# Mutating a nanobody against a spider autophagy-related protein

The target is an autophagy-related protein from Araneidae.

Target sequence: MDFKRETSESRRREISKLLRKKTPDSVPVIITRMSSEKVLPRLESSNYLFRNDHQVMHLMVYLRSKLNIKPERCIFLVTKGNILCPSSYICELYEKYRHEDDILHISYGSENVFG

Starting nanobody, numbered sequentially along the chain: EVQLLESGGGLVQAGDSLRLSCAASGRPSFLYSMGWFRQAPGKEREFVAAIDTSRGRTYYADSVKGRFTISRDNAKNTVYLQMNSLKPEDTAIYYCAASHFGFFYDPGSEDIYIYWGQGTQVTVSS

Here is the predicted structure of the unmutated complex.
């Protein structure tokens, strides 16, 4: 079962607020597999805390290692319909794209198909 | 609200073993990170051990590596700290801590832990 489906939006917002108060230099992120993705496996954990100096490329490297993604296979990260640039800071994406639960939701996939 | 309750502390002799337990109650679903910290008299609280249950990884402070083992029973929402070869310098109040977020970076930072227990005393006599 996944955290997002089994935890209400209001509870997720409450959890995010507590965390942000305790560690204001970090942002809460939920990382899930794109619903259209059929090849890459799901992560066992969806909830991650990123510090202000973490970039999308750090997350991409982590995902490749964790999911054993072969070098020839592309991986894409998306939030609110936008493909994320590897050099972007996750804290800046959080401020721009966080959901009503005060959490940044990022999905991953292996094919750039939006439609 | 998630509540953490430590147990298993006590007075033991150097070289003995002791097992601490931390039971999570309230709404404990999706506690991805659980760990132990300790505070000796006159010292700052320090990291002891942590477990990232979603990835199955465990982490230990250098001072306890090889002697302490952290484990978790997901069915009981309980984390354990098995402490072997105890030394007088292990004397402290041991606190359980938990978070809904996993470790992308240093699990020894207190800042990632949202919930804290009241502590259980461990005293190791020489």
């Amino acid at each position: 079962m996944d955290f997002k489906r089994e935890t209400s939006e209001s509870r997720r917002r409450e959890i995010s607020k507590l965390l942000r108060k305790k560690t204001p230099d970090s942002v809460p992120v939920i990382i899930t597999r794109m619903s259209s993705e059929k090849v890459l496996p799901r992560l066992e954990s969806s909830n991650y805390l990123f510090r202000n100096d973490h970039q999308v490329m750090h997350l991409m490297v982590y995902l490749r290692s964790k999911l054993n993604i072969k070098p020839e296979r592309c991986i894409f990260l998306v939030t609110k319909g936008n493909i994320l640039c590897p050099s972007s800071y996750i804290c800046e994406l959080y401020e721009k794209y966080r959901h009503e639960d005060d959490i940044l939701h990022i999905s991953y996939g292996s094919e750039n198909v939006f439609g | 609200e998630v509540q953490l309750l430590e147990s298993g502390g006590g007075l033991v002799q150097a070289g003995d073993s002791l097992r601490l337990s931390c039971a999570a109650s309230g709404r404990p679903s999706f506690l991805y990170s659980m760990g132990w910290f300790r505070q000796a008299p006159g010292k700052e609280r320090e990291f002891v051990a942590a477990i990232d249950t979603s990835r199955g990884r465990t982490y230990y402070a250098d001072s306890v590596k090889g002697r302490f083992t952290i484990s978790r029973d997901n069915a009981k929402n309980t984390v354990y700290l098995q402490m072997n070869s105890l030394k007088p310098e292990d004397t402290a109040i041991y606190y359980c801590a938990a978070s809904h977020f996993g470790f992308f970076y240093d699990p020894g930072s207190e800042d990632i832990y949202i919930y804290w227990g009241q502590g259980t005393q461990v005293t190791v006599s020489s």

All structures and outcomes here come from computed models of the complex, not from measurements.

## 1. What does S109->D do to the starting design?

Computed binding goes up. S109, in the binder's CDR3 loop, has no lasting contact with the target, whereas aspartate forms a salt bridge with target R51. Pairing these opposite charges is the likely benefit, although binder R55 also gains a salt bridge with target E44, and binder Y113 loses a backbone hydrogen bond to target K22. This mutant becomes the reference, the design on which further mutations are made and judged.

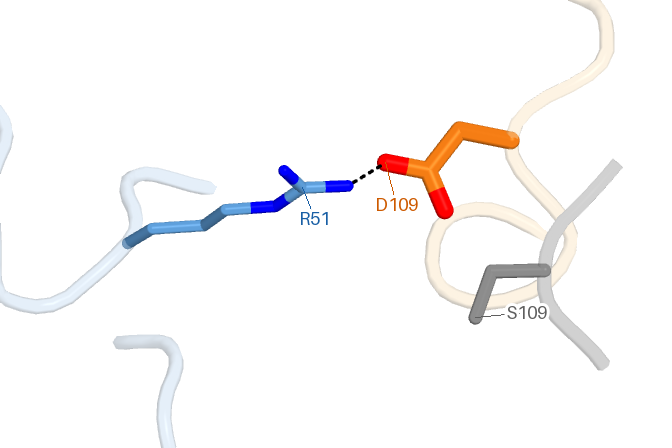
S109->D beside target R51, with the old side chain in gray, the new one in orange and the target in blue. Each close-up shows one of several predicted models, with close polar atoms joined by dashes; only those that persist from model to model count as bonds in the text.

## 2. How does S54->R/F101->Y/D111->L fare?

It ranks far lower, and the reference stays. Before the change, binder S54 rests against target E44, binder D111 against target T23, and binder F101 among target I15, L19, P28, N47 and Y48. The mutant cannot be placed reliably on the target, so there are no new contacts to compare. Tyrosine's hydroxyl may suit the largely hydrophobic pocket poorly, but any of the three mutations could contribute.

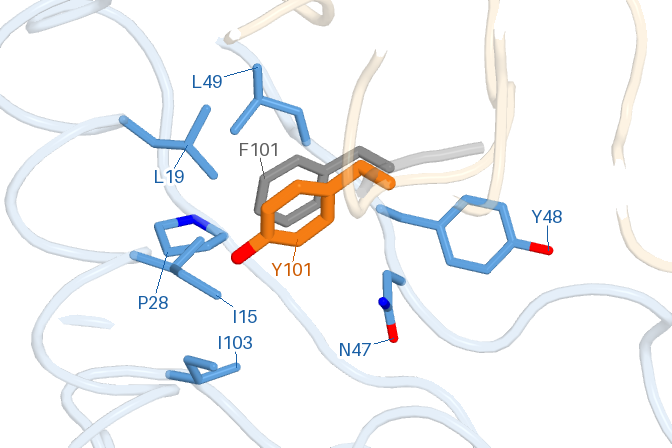
F101->Y with target I15, L19, P28, N47, Y48 and L49.

## 3. What happens with G102->I/F104->V?

Computed binding rises sharply, and both CDR3 mutations are carried forward. Binder I102 keeps glycine's backbone hydrogen bond with target N47, adds one with L49, and lies against S45 and Y48. Binder V104 touches target Y48, F50 and Y62 as phenylalanine did, and also bonds to the backbone of L49.

Isoleucine and valine are beta-branched and favor an extended backbone, so they plausibly help CDR3 pair with this target strand. Their separate contributions are unknown.

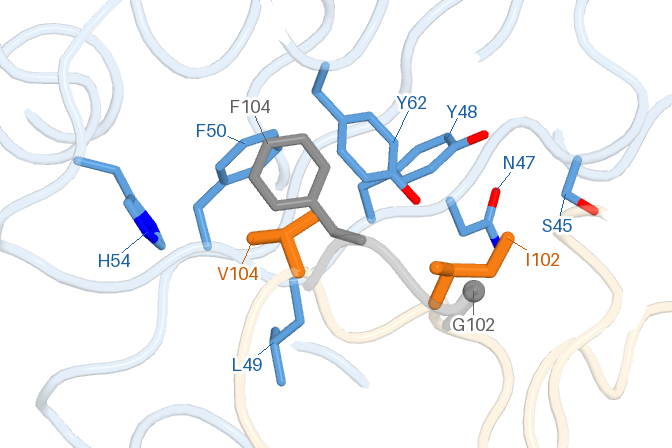
G102->I/F104->V with target S45, N47, Y48, L49, F50 and Y62.

## 4. Where does D111->G/Y115->E rank?

Lower than the reference, so it is set aside. Binder D111 leans on target K22, while glycine only grazes that helix. Binder Y115 hydrogen-bonds to target R11, but glutamate hardly reaches the arginine despite its opposite charge. Either loss could matter, as could the flexibility that glycine adds to CDR3.

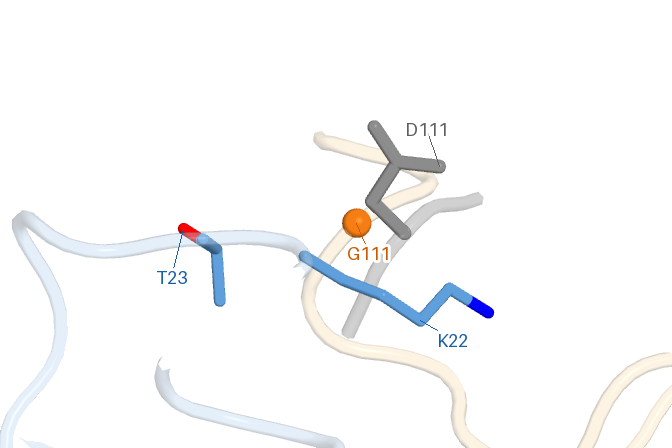
D111->G with target K22 and T23.

## 5. What is the effect of Y105->T?

Computed binding drops steeply, and the tyrosine is kept. Binder Y105 spreads across target L49, F50, R51 and H54 and hydrogen-bonds to S26. Threonine merely brushes R51 and H54. This lone mutation shows that the position matters, probably because a short side chain cannot cover the surface that the aromatic ring does.

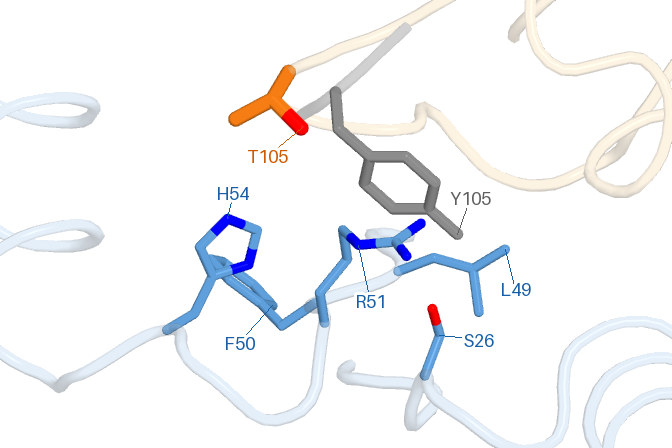
Y105->T with target S26, L49, F50, R51 and H54.

## 6. How does F30->S/Y105->V compare?

The mutant ranks far lower and is dropped. In CDR1, binder F30 covers target M1, D2, F3 and E6, of which serine keeps D2 and F3. Valine at binder position 105 retains only the contact with target R51. Given the threonine result, losing Y105 is the likelier cause, and a small hydrophobic residue seems a poor substitute for it.

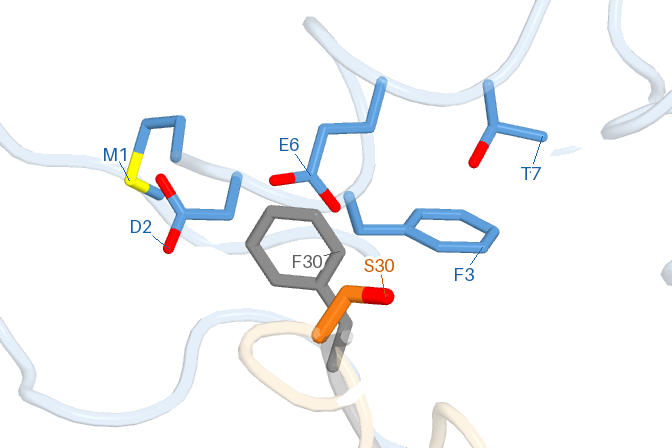
F30->S with target M1, D2, F3, E6 and T7.

## 7. What comes of Y32->D/F103->M?

Computed binding goes down, leaving the reference unchanged. Binder Y32 in CDR1 sits against target S45 and N47, which the shorter, charged aspartate scarcely touches. Binder M103 keeps phenylalanine's contact with target L49 and adds R51. Nearby, binder Y105 trades target S26 and L49 for a hydrogen bond to the backbone of H58. Losing the Y32 ring may be the cost, but the two mutations are not separated.

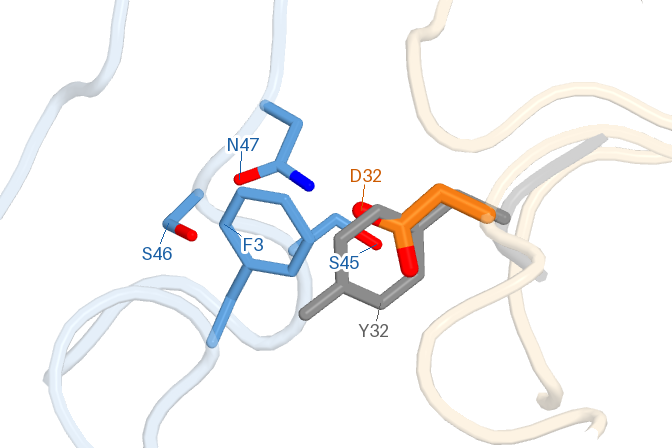
Y32->D with target F3, S45, S46 and N47.

## 8. What does F30->Y/D109->A change?

It ranks lower, and neither mutation is kept. Binder Y30 preserves phenylalanine's contacts and adds hydrogen bonds to target E6 and the backbone of D2. Binder D109 only skims target T23 in this reference's model, and alanine has no lasting contact.

These local changes do not explain the decline. Possible causes are the removal of a charge that helped in mutant 1 and the loss of binder V104's backbone bond with target L49.

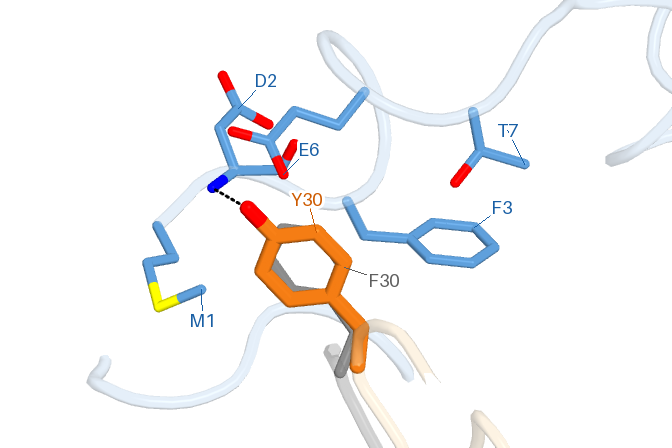
F30->Y with target M1, D2, F3, E6 and T7.

## 9. How does F30->S/H100->Q/I112->N turn out?

Computed binding falls, so the reference stands. Binder S30 exchanges the ring's packing at the start of the target chain for a hydrogen bond to E6. Binder Q100 keeps histidine's contacts with target I15 and N47 but loses F3. Binder N112 hydrogen-bonds to target R51, where isoleucine lay against T23 and L49. The new polar contacts may not repay the lost packing, though no single mutation can be blamed.

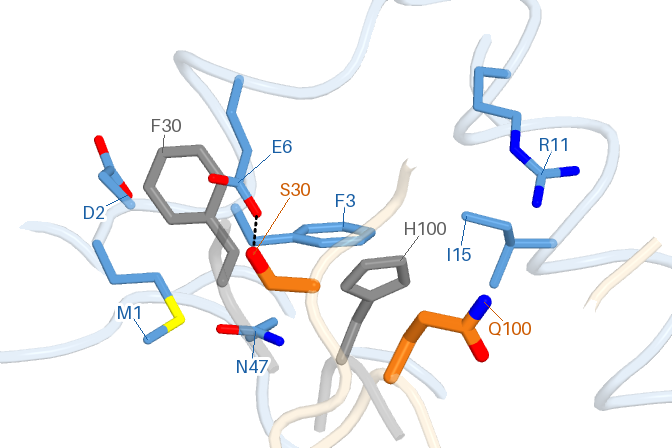
F30->S/H100->Q with target M1, D2, F3, E6, I15 and N47.

## 10. What follows from F30->R/S54->W/R57->V?

This mutant ranks below the reference and is discarded. Binder R30 holds on to target D2 and F3 but loses M1 and E6. In CDR2, binder W54 lies across target E44, S45 and K66, giving up serine's hydrogen bond to K66. Binder V57 loses arginine's glancing contact with target Y62. Tryptophan's wider coverage apparently does not offset the losses, whichever of them matters most.

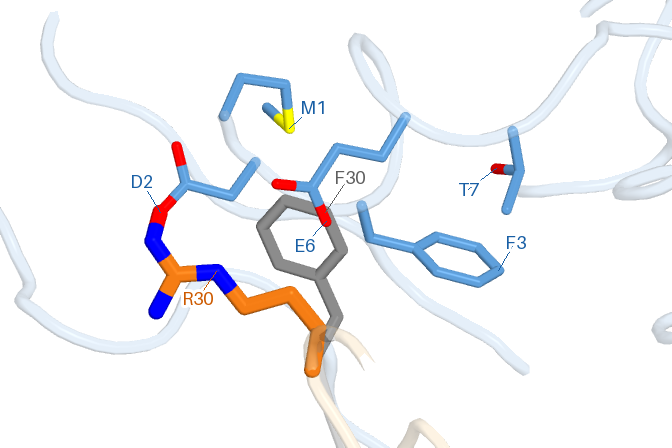
F30->R with target M1, D2, F3, E6 and T7.

## 11. Where does F101->D/Y105->I land?

Far lower in the ranking, and both aromatic residues stay. In the reference, binder F101 nestles among target I15, L19, P28, N47, Y48 and L49, while binder Y105 covers the patch around target F50 and H54. The mutant has no dependable modelled position. Burying a charge in the F101 pocket is probably costly, and isoleucine may lack reach at 105, as threonine and valine seem to.

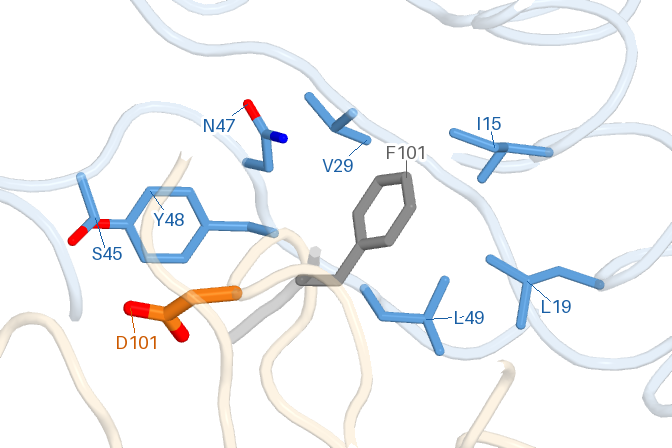
F101->D, laid onto the reference's pose, with target I15, L19, V29, N47, Y48 and L49.

## 12. What does F30->S/F103->I/I112->N do?

Computed binding goes up, and all three mutations enter the reference. Their own contacts do not explain the gain. Binder S30 has no stable partner, binder I103 only grazes target L49 where phenylalanine rested on it, and binder N112 keeps target L49 but loses T23.

Elsewhere, binder Y32 and F101 both gain contact with target F3, and F101 also reaches the target's own I103, so the aromatic residues may be seated better. Mutant 9 shares F30->S/I112->N, which suggests that the difference lies in adding F103->I, keeping H100, or both.

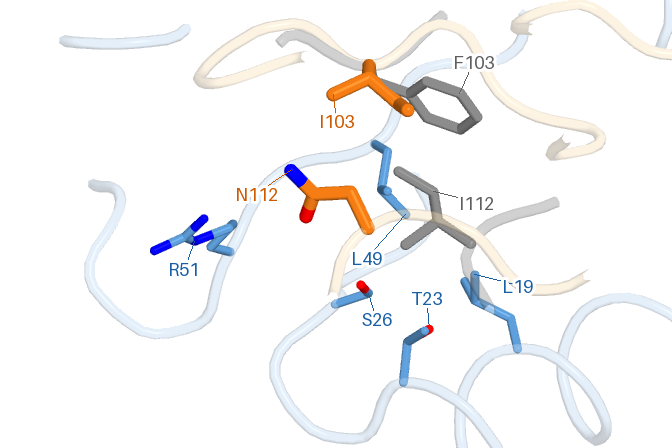
F103->I/I112->N with target L19, T23, S26, L49 and R51.

## 13. How does H100->F/I114->L fare?

It ranks lower and is not carried forward. Like histidine, binder F100 touches target I15 and hydrogen-bonds through its backbone to N47. Binder L114 keeps isoleucine's contacts with target L18, L19 and K22 but loses T23. Binder S30 and Y32 even gain hydrogen bonds to target E6, so the contacts offer no clear reason for the drop.

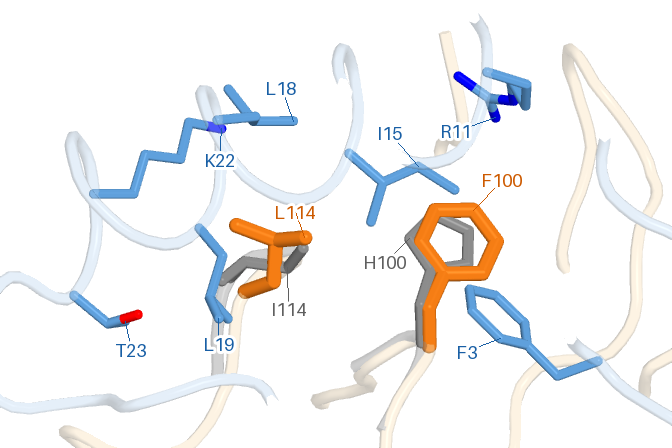
H100->F/I114->L with target F3, I15, L18, L19, K22 and T23.

## 14. What is the result of R55->N/I102->M/Y105->G?

A large fall in computed binding leaves the reference in place. Binder N55 loses arginine's salt bridge with target E44, although it also removes a positive charge close to target K66. Binder M102 preserves the backbone bonds with target N47 and L49 and the packing against Y48.

Binder Y105, which in this reference covers target F50, H54 and H58 and bonds to the H58 backbone, gives way to a glycine with only faint contacts. That loss is the leading suspect, in line with the other replacements at 105.

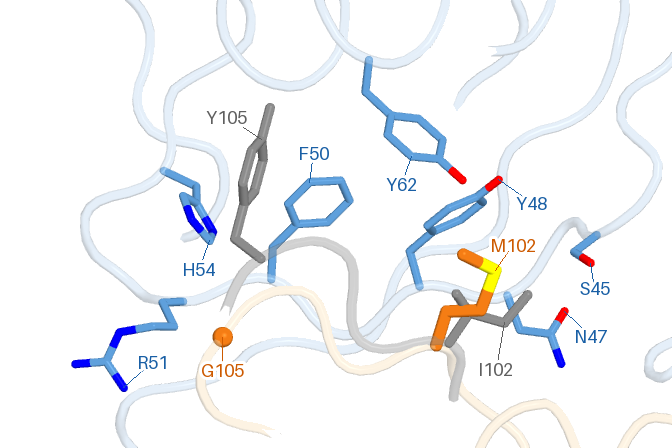
I102->M/Y105->G with target N47, Y48, F50, R51 and H54.

## 15. How does Y32->H/F101->A/I103->F compare?

It ranks far lower, and none of the mutations is kept. Binder A101 still touches target L19, N47 and Y48 but loses target F3, I15, P28, L49 and I103. Binder H32 stays against target F3 and N47, without tyrosine's S45 contact or its hydrogen bond to the F3 backbone. Restoring binder F103 brings back packing on target L49. An underfilled pocket around position 101 is the most plausible cause, though it is not tested alone.

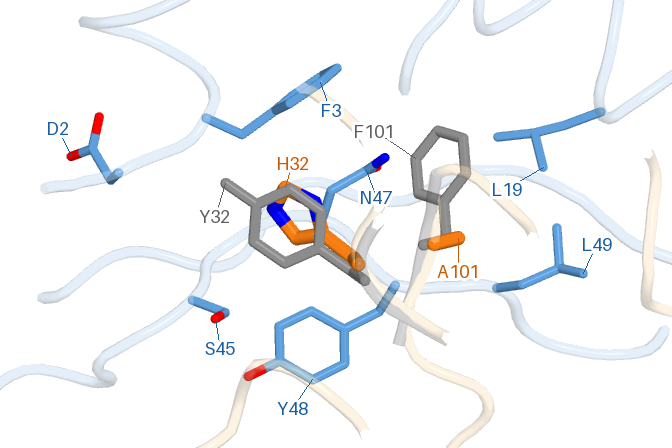
Y32->H/F101->A with target F3, L19, S45, N47, Y48 and L49.

## Which design ranks highest overall?

Mutant 12 does, with computed binding far above the starting design's and a confidently predicted interface. It carries F30->S/G102->I/F103->I/F104->V/S109->D/I112->N.

Final sequence: EVQLLESGGGLVQAGDSLRLSCAASGRPSSLYSMGWFRQAPGKEREFVAAIDTSRGRTYYADSVKGRFTISRDNAKNTVYLQMNSLKPEDTAIYYCAASHFIIVYDPGDEDNYIYWGQGTQVTVSS

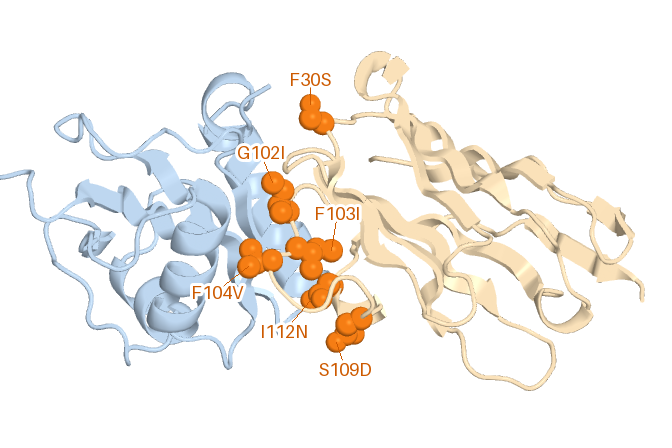
The whole final complex, with the target in pale blue, the binder in pale orange and side chains that differ from the start as orange spheres.

## What does this target want from a binder?

The predictions favor a CDR3 that pairs its backbone with the target strand at N47 and L49, with beta-branched residues at binder positions 102 and 104. Aromatic side chains flank this stretch. Binder F101 fills the hydrophobic pocket around target I15, L19 and P28, and binder Y105 covers the surface near target F50 and H54. The evidence is most direct for Y105, since F101 is only ever changed alongside other residues.

Around this core, the models favor a negative charge at binder position 109, which joins binder D106 in pairing with target R51 in the final design. They also favor keeping binder Y32 against target F3 and N47, binder H100 against target I15, and binder I114 and Y115 along the target helix at L18. Binder S30, I103 and N112 are supported only as a set.

The predictions argue against shrinking Y105 or making F101 small, charged or more polar. They also caution against choosing a mutant for its new hydrogen bonds alone, since several that gain them while losing packing or backbone pairing rank lower.